The target is a thiamine-binding protein domain-containing protein from Synergistales, possibly represented here by a single domain. Its binding site lies along β-strands, bordered by a helix and loops, and the binder is a helical miniprotein of 71 residues.

Target sequence: MPVRPSGCRRKRVKQGRREEKIPERERGIPVCSLEKTMTCELSFLPIQAEDYSSEVKKVLSMIKNSGLEHIVGDMSTTVRGDPQTVWSLVEAIYDSMFTQCRFVLDIRVSNVCGCN

Starting binder sequence: GSIDNLSSEELNKIIKELIEELKRKAKKKGSPILYIQAFKYSRAIQSVNFSKEDLKSIIRRLRKFIKELDS

Predicted structure:
């Protein structure tokens, strides 16, 4: 089966531009409690498909086009970002693939790796 | 053999046997990709109550993978 390669460089931090005004002299650090982040592990397994590789590539393309930080591994693809965007991606994958093939989509979500 | 008239229980038994065969051959041949596929199917059959048509598709897929390792 094809692996899920991705050339995307992992992004660690979102930031607005310059900004800097204050926080240096103080301790205006962005803390986890101010910005929710979700880590989500996705594994897409086609069960019945005319071309299994094509279906996997469609899912990988949706992940890539989501703009979320992601890492494609041999077992699964991990995405990270704000929870609304992550859940929207999961929903889009399910809805888009529902008519394309029969599949199992495994999802594991966590808040423990969501900070900068 | 022909699997068209087998019960779901018989189909699941065949799948479990094929998964173990695929794991063993993939490990012997050094194919982490096919070993990982076997693991994914193992997890799926433990979690999902597949229709007979789905089970038959899984069997055909596993047999294809094993054939690739045998060639």

The target's strands contribute S43 to Q48, along with R102, V104 and D106; Y52 lies in the helix, and D74 and M75 in a loop. The binder faces them with its second and third helices. Each round makes several swaps in the incumbent, the best binder so far. All structures and binding effects here are calculated and await testing at the bench.

The first round makes D54Q+R61Q+F65H in the third helix. D54 touches target I47, hydrogen-bonds to Q48 and forms a salt bridge with R102; R61 rests on target Y52, and F65 has no stable partner. After these swaps, the binder is predicted to hold on far more loosely than the incumbent. The pose shifts, and although Q61 and H65 both touch target Y52, Q54 merely lies against Q48. A neutral amide cannot form the salt bridge, which may be part of the cost.

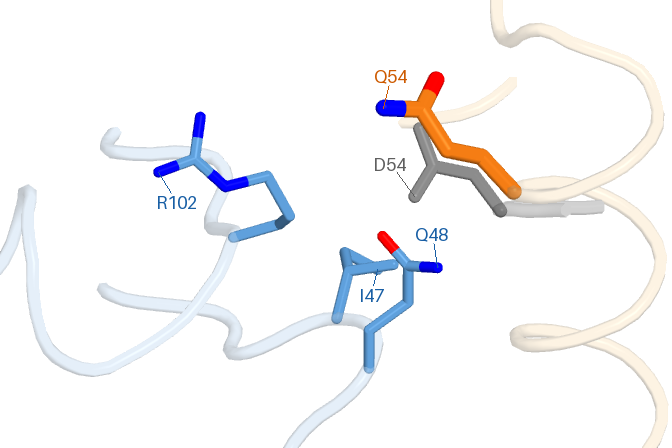
D54Q beside target I47, Q48 and R102, with the old side chain gray, the new one orange and target residues blue. Only one of the repeated predictions is pictured each time, with dashes for its possible hydrogen bonds; the text follows the consensus of the predictions, so the two can differ.

R43E+D54A+S57T comes next. Binder R43 pairs with target D106, D54 with R102, and S57 touches target Q48. The variant's computed binding greatly underperforms the incumbent's, and no reliable pose emerges. Both salt bridges are forfeited, and E43 would plausibly repel the target's aspartate.

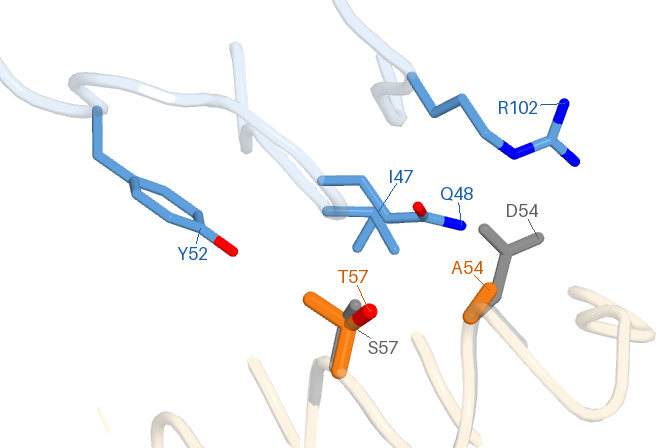
D54A and S57T laid onto the earlier pose, near target I47, Q48, Y52 and R102.

In I36K+Y41F+I58V, the old residues pack against target D74 and M75, L45, and I47, respectively. With these swaps present, the binder's hold is expected to loosen greatly. F41 and V58 keep their partners, but K36 finds none. The pose moves, bringing binder R43 near the like-charged target R108. A long, charged side chain may fit poorly against the target's methionine.

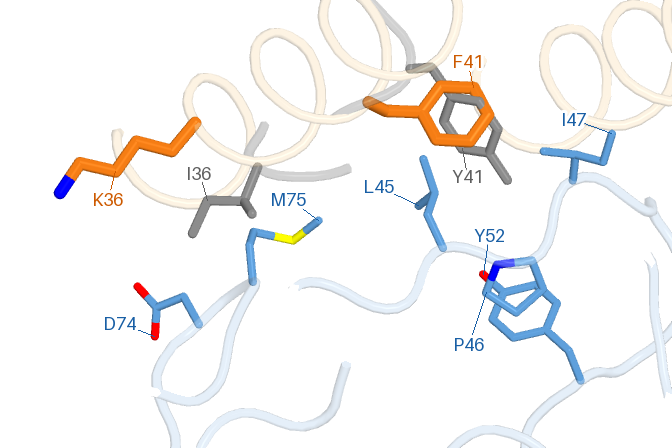
Y41F and I36K with target L45, I47, Y52, D74 and M75.

The fourth round makes F39W+E53K+F65Q. F39 lies on target M75, E53 grazes target Q48, and F65 has no lasting contact. For this variant, the modelled interface binds much worse. The new residues behave much like the old, though binder D54 loses its hydrogen bond to target Q48. The contacts do little to explain so large a drop.

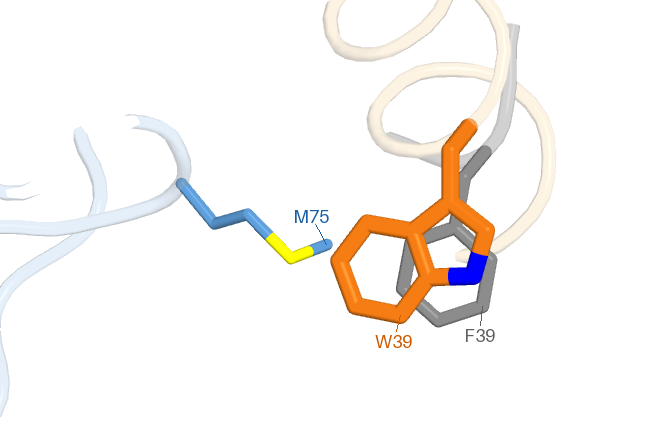
F39W beside target M75.

I36A+V48L+F50L alters the residue against target D74 and M75, together with two loop residues: V48 touches target V104, and F50 touches both I47 and V104. The predicted effect is to strengthen binding, and the variant becomes the incumbent. A36 and L48 retain their partners while L50 disengages. Binder P32 now reaches target D74, and Y41 reaches I47. The small alanine may let the second helix settle closer, although the loop swaps could also be responsible.

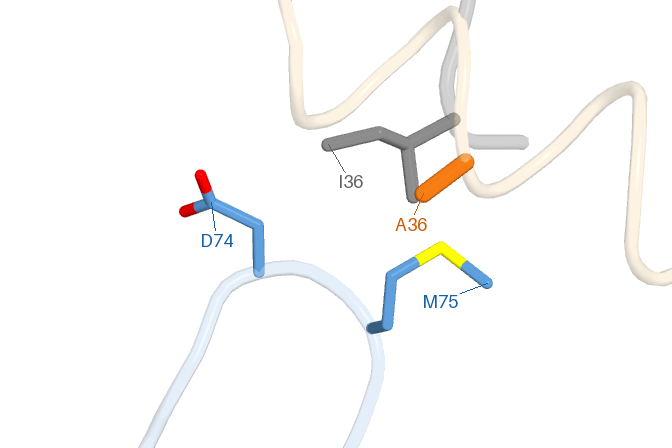
I36A against target D74 and M75.

The sixth round tries Q37H+K40E+Y41V+L48I. Q37 brushes target L45, and L48 touches target V104. K40 packs on target L45 and M75 and hydrogen-bonds to S43 and the M75 backbone; Y41 covers target L45 and I47 and bonds to the P46 backbone. After these swaps, the predicted grip is far looser than the incumbent's. The complex cannot be placed with confidence. Glutamate lacks lysine's hydrogen-bond donor, and valine lacks tyrosine's reach, so two well-connected positions probably suffer at once.

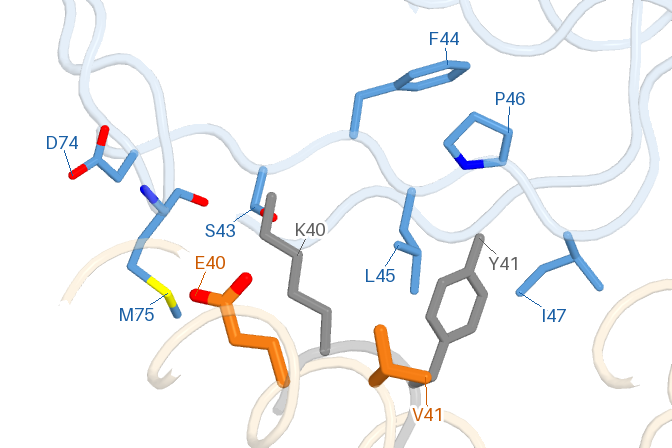
K40E and Y41V laid onto the earlier pose, near target S43, L45, P46, I47 and M75.

In A36L+A44V+E53S, A36 sits against target D74 and M75, A44 skims target L45, I47 and V104, and E53 skims Q48. Computed binding falls far short of the incumbent's. V44 packs on target V104 and S53 bonds to Q48, but L36 retains only M75. Binder P32 loses target D74, and Y41 loses both I47 and its bond to P46. Added bulk at 36 or 44 may prop the helix away from the target.

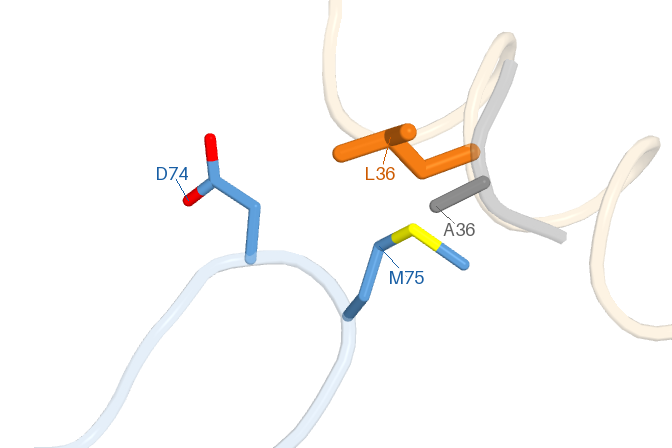
A36L beside target D74 and M75.

S31D+F39G+K40R changes a loop serine with no stable partner, the phenylalanine on target M75, and the lysine spanning target S43, L45 and M75. With this set, the hold is expected to slacken greatly, and the pose is uncertain. Glycine removes the aromatic packing and tends to destabilize helices, while arginine may not fit where lysine does despite their shared charge.

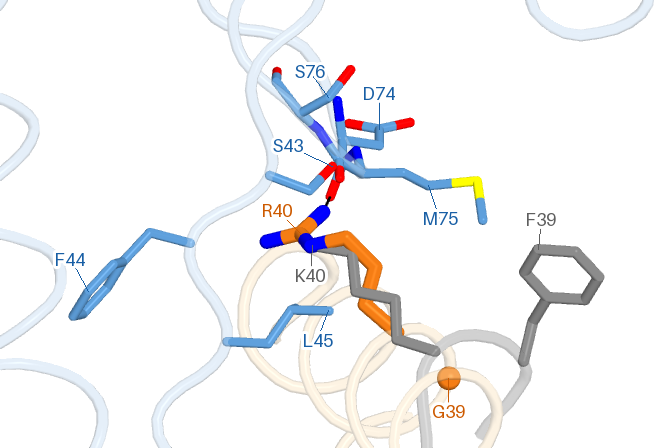
K40R and F39G near target S43, L45, D74 and M75.

The ninth round makes P32N+I33K+Y41I+D54Y. P32 and I33 touch target D74, Y41 engages target L45, P46 and I47, and D54 engages I47, Q48 and R102. The resulting interface is predicted to bind much worse. Without a dependable pose, the likely causes are inferred from chemistry: I41 cannot hydrogen-bond through its side chain, and Y54 offers no negative charge to target R102.

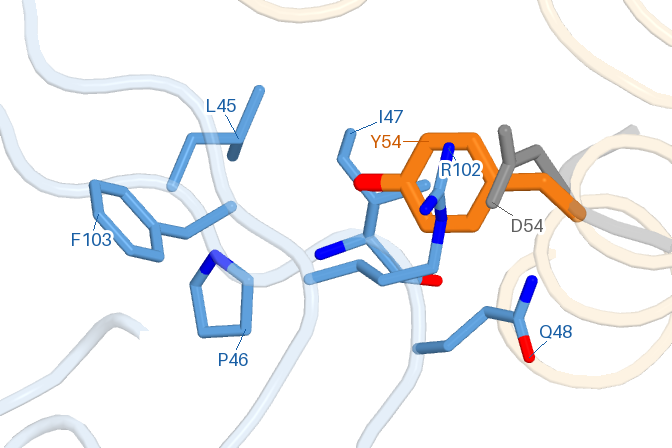
D54Y laid onto the earlier pose, near target I47, Q48 and R102.

In K16R+I33Y+R61I, K16 of the first helix has no steady contact, I33 touches target D74, and R61 lies on target Y52. These swaps strengthen computed binding and are carried into the new incumbent. Y33 keeps target D74 and adds a hydrogen bond to Y52, whereas I61 makes only light contacts and R16 none. Binder Q37 gains bonds to target Y52 and the D74 backbone, and Y41 trades I47 for Y52. Fuller engagement of the target's tyrosine is a plausible reason, though no swap is tested alone.

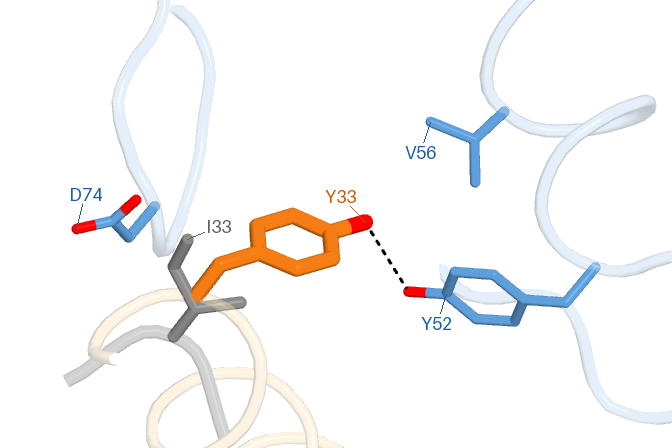
I33Y with target Y52, V56 and D74.

R43E+A44R+L48F+L50A changes four residues that now only brush the target: R43 at D106, A44 at L45 and I47, L48 at V104, and L50 at I47. After the change, the binder is predicted to hold on far more loosely, with no trustworthy pose. Even lightly engaged positions may be constrained, since E43 would face an acid and R44 would bring bulk and charge to a hydrophobic patch.

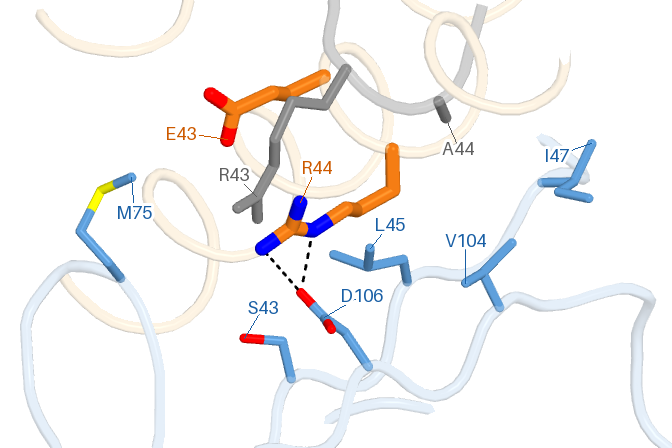
A44R and R43E near target L45, I47, V104 and D106.

The twelfth round makes P32N+Y33I+K40N+Y41M. P32 grazes target D74, and Y33 links target D74 and Y52. K40 bonds to target S43 and the M75 backbone, while Y41 bonds to the P46 backbone and packs on L45 and Y52. Modelled binding greatly underperforms the incumbent's, and the pose is unresolved. Both tyrosine hydroxyls disappear, and asparagine is probably too short to span the lysine's contacts.

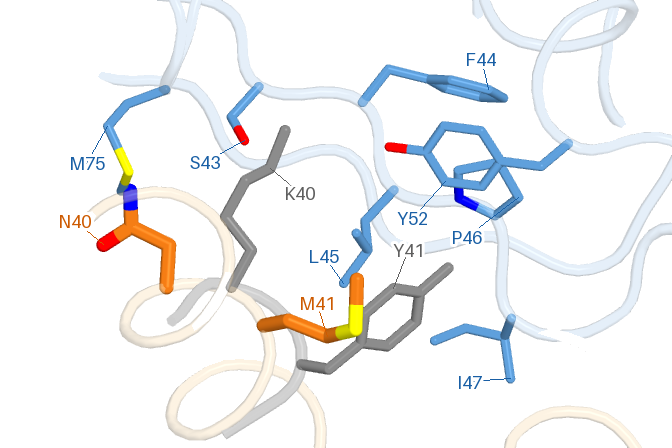
K40N and Y41M laid onto the earlier pose, near target S43, L45, P46, Y52 and M75.

In S8D+P32K+Q37I, S8 has no stable partner, P32 brushes target D74, and Q37 hydrogen-bonds to target Y52 and the D74 backbone. With these swaps, the hold is expected to loosen. The pose shifts, placing I37 on target M75 and leaving D8 and K32 unengaged. Beyond the glutamine's bonds, binder Y33 loses its bond to target Y52 and K40 its bond to the M75 backbone, so the repositioning may be what costs.

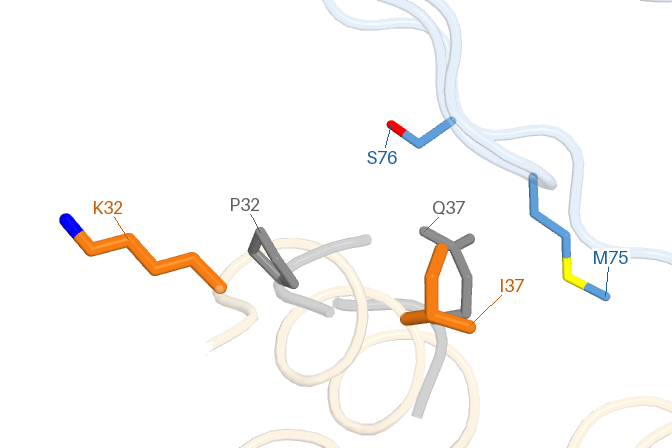
Q37I and P32K near target M75 and S76, with the old binder laid onto the new pose.

A36M+K40W+S57Y+K64T follows. A36 sits on target D74 and M75, K40 spans target S43, L45 and M75, S57 touches target Q48 and bonds to the I47 backbone, and K64 grazes target E50. The computed interface binds much worse, and no convincing pose is found. Three contact residues grow larger together, which probably crowds the interface.

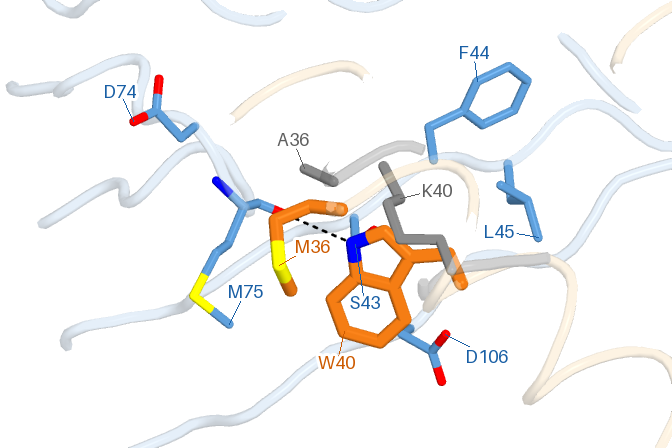
K40W and A36M near target S43, L45, D74 and M75.

The fifteenth round makes R43L+D54E+S57H. R43 lies lightly against target D106, D54 engages target I47, Q48 and R102, and S57 contacts I47 and Q48. The predicted effect is to weaken binding greatly. L43 has no partner. E54 preserves the salt bridge but not the hydrogen bond to target Q48, and H57 bonds to the backbone of target A49 instead of I47. Charge alone may not suffice at 54, although the other swaps could account for the loss.

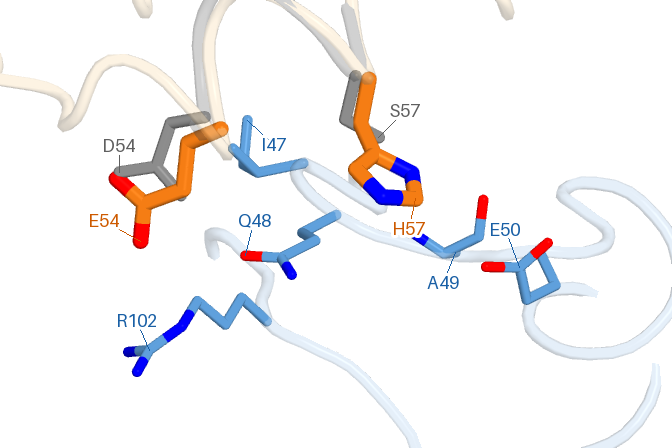
D54E and S57H with target I47, Q48, A49 and R102.

In K13R+P32K+L34K+Q37I, K13 and L34 have no steady contacts, P32 grazes target D74, and Q37 bonds to target Y52 and the D74 backbone. After these swaps, the binder is predicted to hold on more tightly, and it replaces the incumbent. I37 packs on target Y52 and K32 brushes D74, while binder Y33 loses its contacts and K40 its bond to target S43. P32K+Q37I also appeared in the thirteenth round, where I37 lay on M75, so its effect seems to depend on the accompanying swaps. Because R13 and K34 have no stable partners, the contacts do not explain the difference.

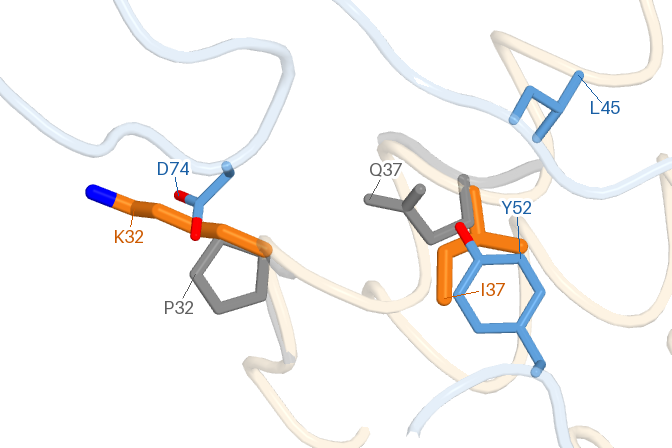
Q37I and P32K with target L45, Y52 and D74.

This last variant is the best overall, with a confidently modelled interface and predicted binding far better than the starting binder's. It combines I36A+V48L+F50L, K16R+I33Y+R61I and K13R+P32K+L34K+Q37I.

Final binder sequence: GSIDNLSSEELNRIIRELIEELKRKAKKKGSKYKYAIAFKYSRAIQSLNLSKEDLKSIIRILRKFIKELDS

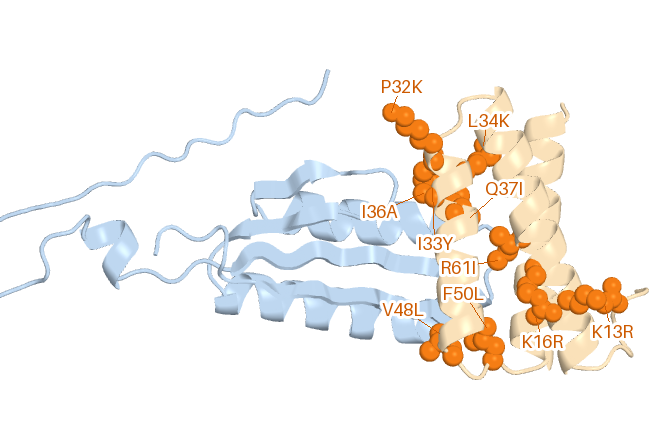
The final complex, with the target pale blue, the binder pale orange and side chains that differ from the start as orange spheres.

For this target, the predictions favor a second helix with small A36 against target D74 and M75, aromatic F39 on M75, and K40 and Y41 packing on L45 while hydrogen-bonding to the target backbone. They favor complementary charges, with binder R43 facing target D106 and D54 facing R102, and they retain small, polar S57 and hydrophobic I58 along target I47 and Q48. In the final model, the nonpolar I37, I61 and F65 join Y41 around target Y52. The calculations disfavor long side chains at binder position 36, added bulk at 44 or 57, an acid at 43, and every replacement tried for F39, K40, Y41 or D54, even conservative ones. Since the swaps always come in groups, these preferences remain inferences about individual positions.